How does an antibody grip a surface where charged side chains crowd around small hydrophobic patches? The site on bacterial SsrA-binding protein poses this problem, with helices, strands and loops offering a mixture of charges, greasy groups and backbone atoms.

The target sequence is: MNVYAENKKALHEFEVQETLEAGIELLGIEVKSVRSHKISLVGSYIFPRHGEVWLVGATIAPYQPNNTPKDYEQTRERKILLRKQEIQYLIGKFSTKGLTLLPLRVYNKNNRIKLLIAVARKFKKHDKRERMKERETHRTVERTLKEI

The starting antibody Fv is: VH: EVQLQQSGPELVQPGASVKISCKTSGYAFRYLVMHWVKQSHGKSLEWIGGIMVVTGDISYKQSFKDKATLTVDKSSSTAYMELNSLTSEDSAVYYCATGEYRYWGQGTLVTVSA VL: DILLTQSPAILSVSPGERVSFSCRASQSISHVLHWFQQRINGSPRLLIEYASKLESGIPSRFSGSGSGTDFTLTINSVESEDIADYYCQQTLSDPPTFGSGTKLEIK

Predicted structure:
């Protein structure tokens, strides 16, 4: 089970209502970087634009910096690969008040790089307090998130 | 604080099966990847397999494909590993681990009597 | 499968000494190597991830270095609480694999 990146902070702050598995349109040089765990989802989000859905703010560091075009942008926006009906579904969810679209995980599945997308709602202050009481002895997860 | 609480030690006869539990608390169980690891006495750690709870995707090391079965019960936030057709070579401590190996259970000793 | 070879099998040092643990991979694993400590009767404890990133809560006397096939864990000044087995792990390629371990003893 090869997981290249996780967005653990998002799971702490948001109630995930459903997930979709998607592809990411990567440059050839980025594929090797992702498979070498040189990807971060910190501060990233999912944004619909012009009938497509985009991974915004994710960082993919060069695998070989000396062999990388000097105009390569590590935080470039990347198209998310989904079926047409799934794209329309996410666009509708994006337009729904109180919902947001987040990347949760990038991983290997059958030798393909996959992205797990969440449709999520931010926890209310009351719900967060209740969840923290239930997890009071286990706050280490939130405090020991991978440094990215 | 994340806790992984494993079931207690098992003493079993050859040919039997055992099902080890790993109950999680302090972590969003639905979104974890649970790994299982074997450690024979005085030997290194060996990855058995892993399960991504939200997708149900399971991966096994090839040598464990016919030995181990990984399952989850989301309602109890518990992961399970079943070991079948036990032999003395299966005698070991078995761990569950998650959070990219940051959190480990206390281990479950399985002893297969001769 | 990627083989991780740890050497030596046993390190015996005096308190306060600097000690280094070696892990060699059978093929390049980039920087995707992690170090664990396991005390007697204990579970593995993550010390270093991605060759050199110190895990939160681990004393600063621990450090890691290396990339490709050769990796080193270093304890600058060994303390009695550091008596344990030490394992490296790679997670670049499935299946994840662990090294054979190095036992740290205090003279």

Every effect reported here rests on a computed assessment of a predicted structure, and neither is measured. Binder residues are marked HC (heavy chain) or LC (light chain) and numbered sequentially along each chain; unmarked residues belong to the target. Each round is compared with the reference, the best design so far.

Judge HC Gly26 to Tyr, in CDR-H1, where the glycine backbone hydrogen-bonds to Arg135: does predicted binding drop? No, it climbs, and this variant becomes the reference. The tyrosine only grazes Leu11, but the pose shifts. HC Tyr27 now bonds to the Leu11 backbone and rests on Arg131, while HC Tyr31 reaches Thr19. The benefit probably comes from this reseating of the loop.

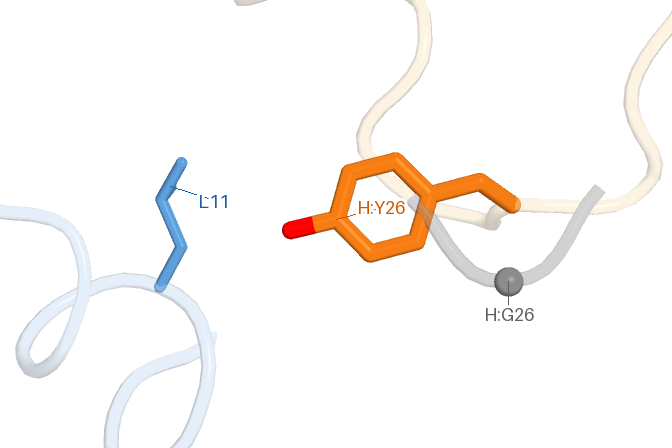
HC Gly26 to Tyr near Leu11, with the old binder overlaid on the new pose; in close-ups, old side chains are gray, new ones orange and target residues blue. Here and below, any dashes link polar atoms that lie close in one sampled model; the description keeps to bonds found in a majority of the models.

What is your verdict on HC Tyr27 to Arg, HC Ser59 to Asn, LC Leu92 to Met and LC Asp94 to Pro: help, hindrance or neither? HC Tyr27 touches Leu11, Phe123 and Arg131, LC Leu92 touches Asn2 and Ser36, and the other two meet Met1. The prediction is a large hindrance, with no reliable pose. Arginine may be repelled by Arg131, and proline cannot replace the aspartate's hydrogen bond, but the blame cannot be divided.

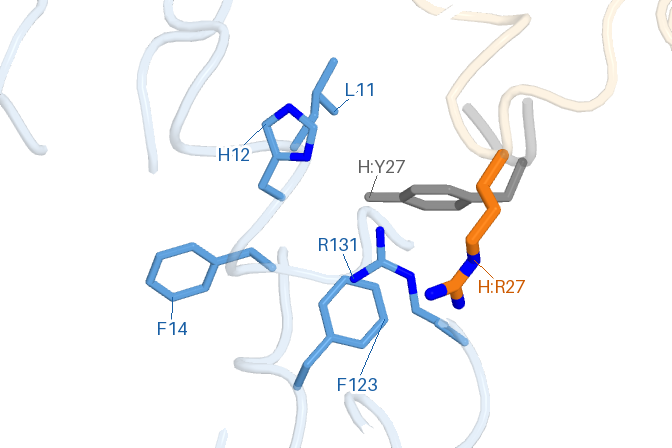
HC Tyr27 to Arg, overlaid on the earlier pose, with Leu11, Phe123 and Arg131.

Is it true that HC Gly50 to Leu, at a CDR-H2 position that just brushes Met1, would leave binding unaffected? No, predicted binding falls steeply, and the complex cannot be placed with confidence. Glycine has no side chain, so leucine probably demands room that is unavailable.

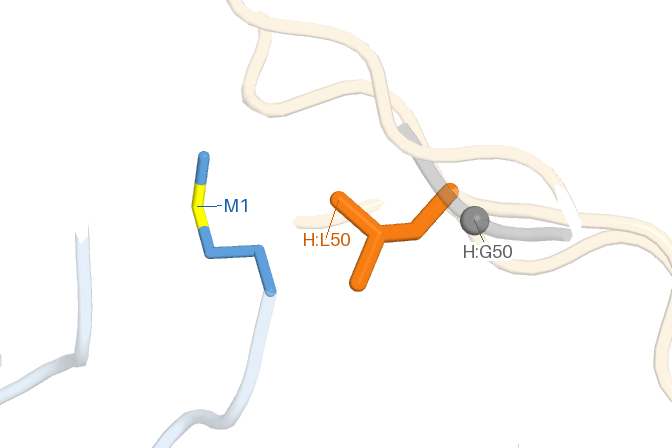
HC Gly50 to Leu beside Met1.

Would HC Tyr31 to Pro with HC Ile51 to Val hurt how the binder sticks? The tyrosine lies against Leu11, Val16 and Thr19 and bonds to Arg105 through its backbone; the isoleucine hardly reaches Met1. Yes, the pair is predicted to hurt badly, leaving no dependable pose. Proline is the likelier culprit, since it removes the aromatic ring and constrains the backbone, though it is not tested alone.

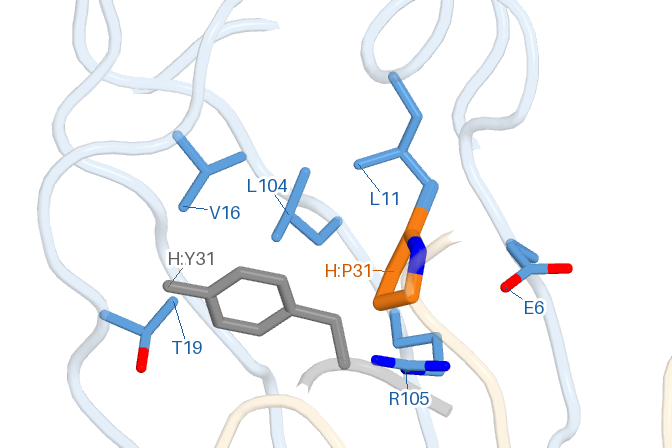
HC Tyr31 to Pro with Leu11, Val16, Thr19 and Arg105.

What happens when the binder carries HC Ala28 to Asn and HC Arg102 to Ala? The alanine skims Leu11, and the arginine, in CDR-H3, sits near the similarly charged Lys8. Predicted binding improves greatly, and both mutations enter the reference. HC Asn28 hydrogen-bonds to the backbones of Leu11, Phe14 and Val16, and HC Tyr26 replaces HC Tyr27 in bonding to Leu11. Lys8 loses its positive neighbor and switches its salt bridge from HC Glu100 to LC Glu49. Both the well-placed amide and the relief of repulsion plausibly contribute.

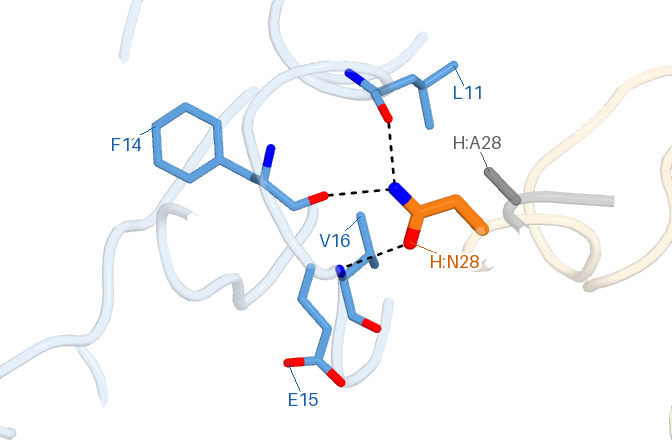
HC Ala28 to Asn with Leu11, Phe14, Glu15 and Val16.

Judge HC Thr55 to Asp, where the CDR-H2 threonine lightly touches Glu21 and Tyr107: does predicted binding drop? Yes, it drops. The aspartate forms a salt bridge with Lys109, but HC Asp57 loses its own, and the new charge sits near the negative Glu21. Trading one bridge for another apparently fails to repay the cost of an extra acid here.

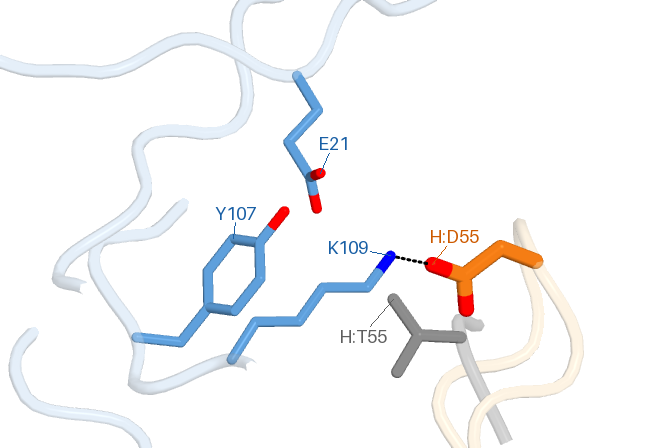
HC Thr55 to Asp with Glu21, Tyr107 and Lys109.

Are LC His31 to Tyr and LC Tyr50 to Lys a help, a hindrance or neither? The histidine rests on His37 and Lys38, while the tyrosine both covers and hydrogen-bonds to His37. They are a predicted hindrance. LC Tyr31 keeps only Lys38, and LC Lys50 bonds to the His37 backbone without packing against that residue. Reduced coverage of His37 may explain the loss.

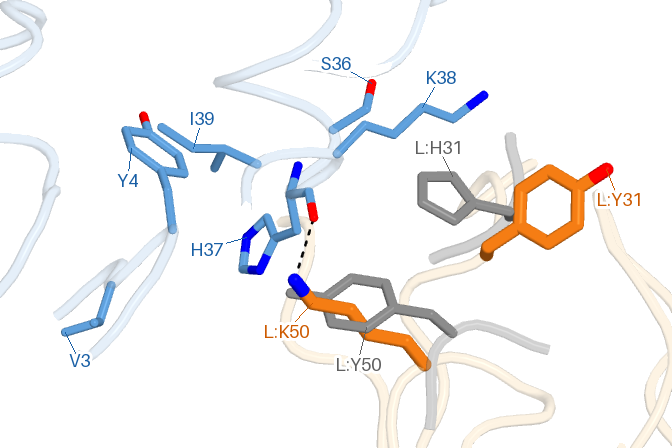
LC Tyr50 to Lys and LC His31 to Tyr around Ser36, His37 and Lys38.

Is it true that HC Val54 to Phe, HC Ala102 to Gly, LC Thr91 to Asp and LC Leu92 to Tyr would make no difference? The HC residues graze Thr19 and Leu116, and Lys8, respectively. The LC backbones bond to His37 and Asn2, and the leucine also meets Ser36. No, modelled binding drops sharply. HC Phe54 gains packing on Arg105, Tyr107 and Leu116, but HC Gly102 loses touch. The His37 bond passes to LC Tyr92, and the Asn2 bond disappears. Disturbing CDR-L3 may outweigh the added packing, though no mutation is isolated.

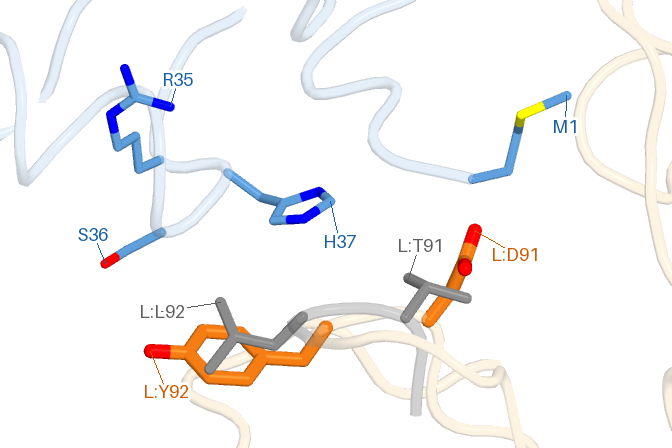
LC Leu92 to Tyr and LC Thr91 to Asp with Met1, Ser36 and His37.

Would HC Gly50 to Phe and HC Thr55 to Phe hurt, given how lightly the originals touch Met1 and the Glu21 and Tyr107 pair? Yes, they are predicted to hurt severely. HC Phe55 lies against Glu21 and Leu116, but HC Phe50 only skims Met1 and Val3, and HC Ser59 loses its bond to the Met1 backbone. Crowding at HC position 50 would fit the earlier leucine result, although either ring could contribute.

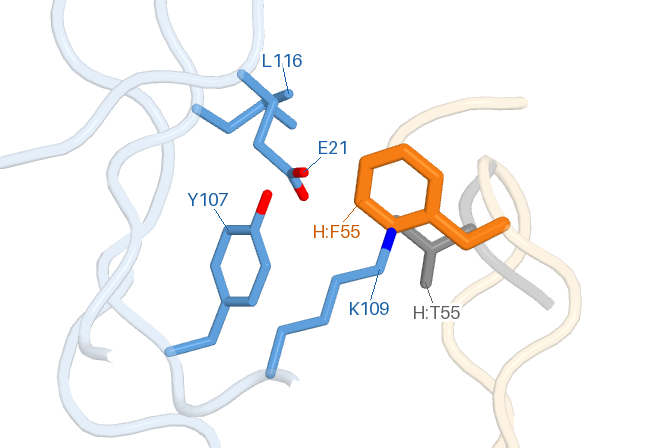
HC Thr55 to Phe near Glu21 and Leu116, with the old binder overlaid on the new pose.

What happens with HC Tyr27 to Gln, HC Val33 to Tyr, LC Ser30 to Pro and LC Asp94 to Leu? In order, the originals lean on Phe123, pack against Met1 and Arg105, brush Ser36 and Lys38, and bond to the Met1 backbone. Predicted binding deteriorates greatly. HC Gln27 keeps Phe123, but HC Tyr33 exchanges its predecessor's partners for Val3, and LC Pro30 makes no lasting contact. LC Leu94 touches Met1 without the hydrogen bond. Disruption around Met1 is a plausible shared cause.

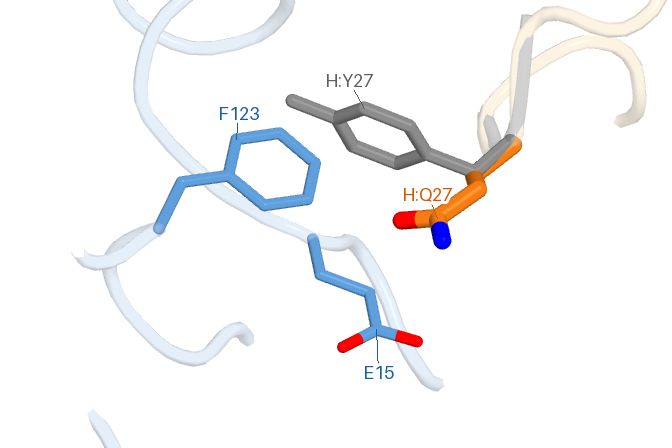
HC Tyr27 to Gln near Glu15 and Phe123, with the old binder overlaid on the new pose.

Judge HC Tyr27 to Val, HC Met52 to Phe, HC Ser59 to Tyr and HC Gly99 to Leu. In order, the originals touch Phe123, pack on Met1 and Tyr107, bond to and rest on Met1, and bond through the backbone to Lys8. Does predicted binding drop? No, it climbs, and all four join the reference. HC Val27 retains Phe123, HC Phe52 adds Val3 and Arg105, and HC Tyr59 lies against Met1 without the hydrogen bond. HC Leu99 keeps the Lys8 bond and reaches Leu11. Fuller hydrophobic packing is the likely reason, with the credit belonging to the set.

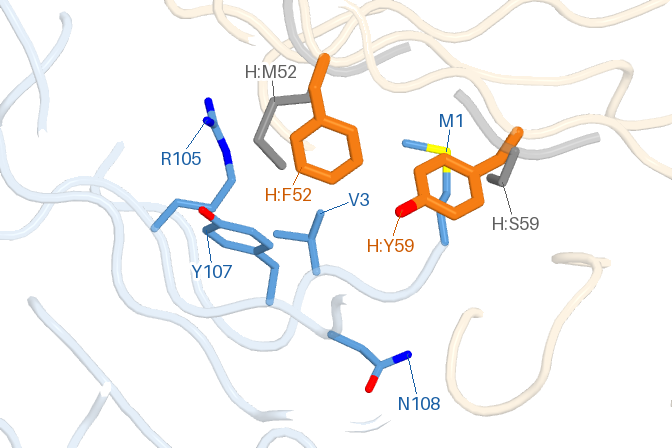
HC Met52 to Phe and HC Ser59 to Tyr with Met1, Val3, Arg105 and Tyr107.

How would you rate HC Gly50 to Gln, where glycine still barely reaches Met1: help, hindrance or neither? It is a large predicted hindrance. Glutamine only grazes Met1 and Val3, while HC His35 and HC Trp47 lose their packing on Met1 and HC Leu99 loses its Lys8 bond. Aliphatic, aromatic and polar replacements all fare poorly here, which points to size as the problem.

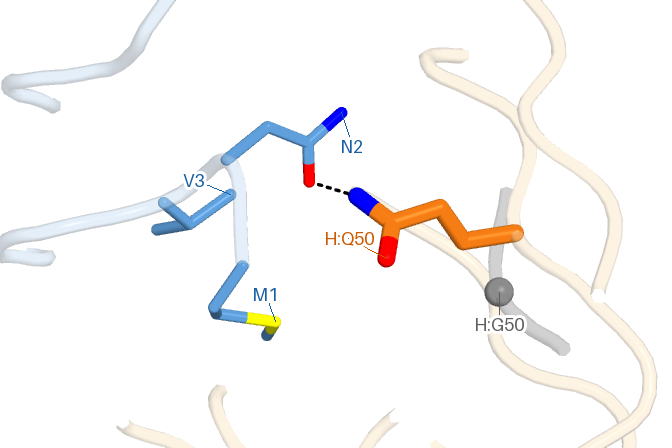
HC Gly50 to Gln with Met1, Asn2 and Val3.

Is it true that HC Asp57 to Ser, HC Tyr103 to Ser, LC Tyr50 to Ser and LC Leu92 to Asn would leave binding unchanged? The aspartate pairs with Lys109, the tyrosines cover and bond to His12 and His37, respectively, and the leucine meets Asn2 and Ser36. No, computed binding falls a long way. None of the serines holds a stable contact, probably because they are too short. LC Asn92 keeps the backbone bond to Asn2 but loses Ser36.

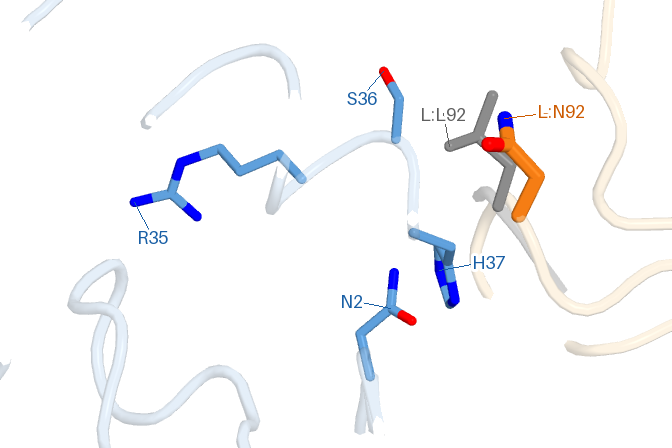
LC Leu92 to Asn with Asn2, Ser36 and His37.

Would HC Asn28 to Ile, HC Tyr31 to Lys, HC Val33 to Thr and HC Glu100 to Gln hurt? The asparagine bonds to the target backbone, the tyrosine spans Val16 to Thr19, the valine meets Arg105, and the glutamate lies along Val3, Glu6 and Lys8. Yes, the predicted harm is large, and no credible pose emerges. Isoleucine cannot make the amide's hydrogen bonds and lysine lacks a flat ring, so CDR-H1 probably loses its grip, masking any relief of repulsion at Glu6.

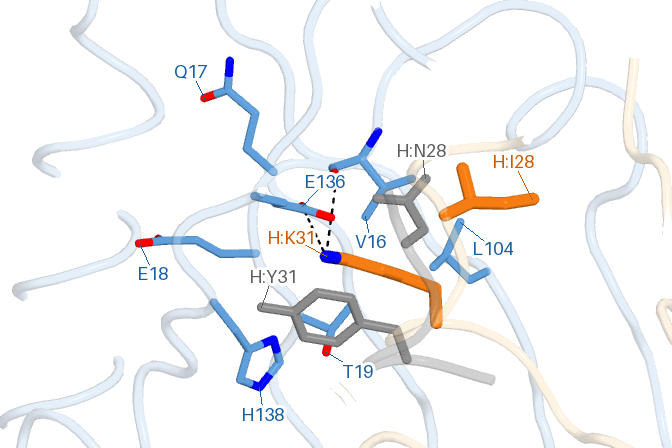
HC Tyr31 to Lys and HC Asn28 to Ile with Val16, Gln17, Glu18 and Thr19.

What happens with LC Ser30 to Gly and LC Tyr50 to Met, where the serine skims Ser36 and Lys38 and the tyrosine packs on and bonds to His37? Predicted binding stays about level, and the reference is retained. The glycine loses contact, while methionine still covers His37, although the hydrogen bonds from this position and LC Thr91 vanish. Set beside the lysine and serine variants, this suggests that packing matters more here than the hydroxyl.

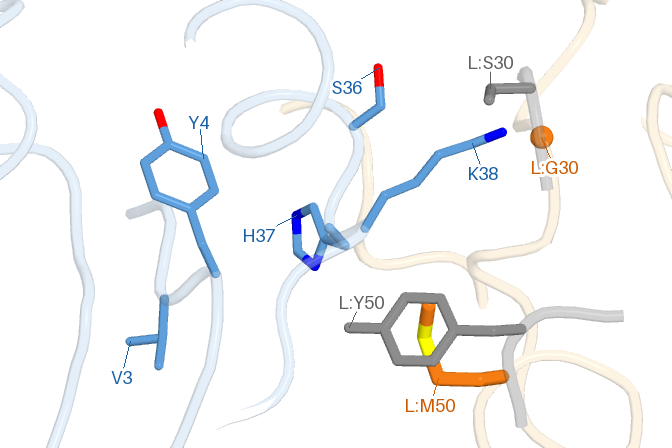
LC Tyr50 to Met and LC Ser30 to Gly around Ser36, His37 and Lys38.

Judge HC Val54 to Leu, where valine just brushes Thr19: does predicted binding drop? Yes, it drops. Leucine makes the same faint contact, while HC Tyr31 loses Glu18, HC Phe52 loses Arg105, and HC Leu99 trades its Lys8 bond for packing. The extra bulk may unsettle its neighbors, but the local contacts do not explain how.

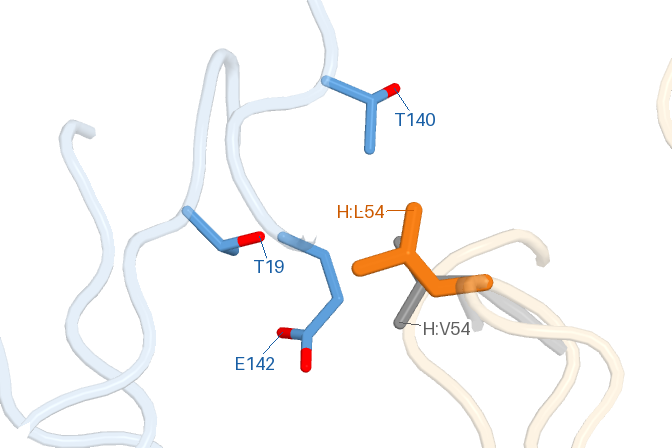
HC Val54 to Leu near Thr19, with the old binder overlaid on the new pose.

The best design overall comes from round 11, with a confidently modelled interface and predicted binding far better than at the start. It carries HC Tyr26, Val27, Asn28, Phe52, Tyr59, Leu99 and Ala102, with the LC unchanged.

Its sequence is: VH: EVQLQQSGPELVQPGASVKISCKTSYVNFRYLVMHWVKQSHGKSLEWIGGIFVVTGDIYYKQSFKDKATLTVDKSSSTAYMELNSLTSEDSAVYYCATLEYAYWGQGTLVTVSA VL: DILLTQSPAILSVSPGERVSFSCRASQSISHVLHWFQQRINGSPRLLIEYASKLESGIPSRFSGSGSGTDFTLTINSVESEDIADYYCQQTLSDPPTFGSGTKLEIK

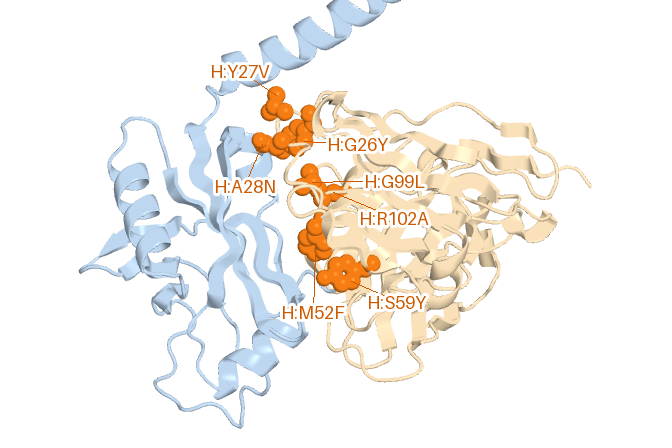
The final complex, with the target pale blue, the binder pale orange and changed side chains as orange spheres.

What, then, does this target want? The predictions favor a CDR-H1 fitted against the stretch from Leu11 to Thr19, with tyrosines at HC 26 and 31 and an amide at HC 28 to bond to the backbone. They favor aromatic rings at HC 52 and 59 around Met1, leucine at HC 99 against Leu11, and tyrosine at HC 103 on His12. His37 suits a side chain that can cover it, such as tyrosine or methionine at LC 50. Acids complement the lysines, with HC Asp57 at Lys109 and LC Glu49 and Glu55 at Lys8, while LC 92 and 94 hydrogen-bond to Asn2 and Met1. Many of these preferences rest on combined mutations and remain inferences.

The predictions argue against a positive charge beside Lys8, an extra acid at HC 55, more bulk at HC 54 and shortening the contact residues to serine. Most consistently, they favor keeping glycine at HC 50, where it appears to leave room for Met1.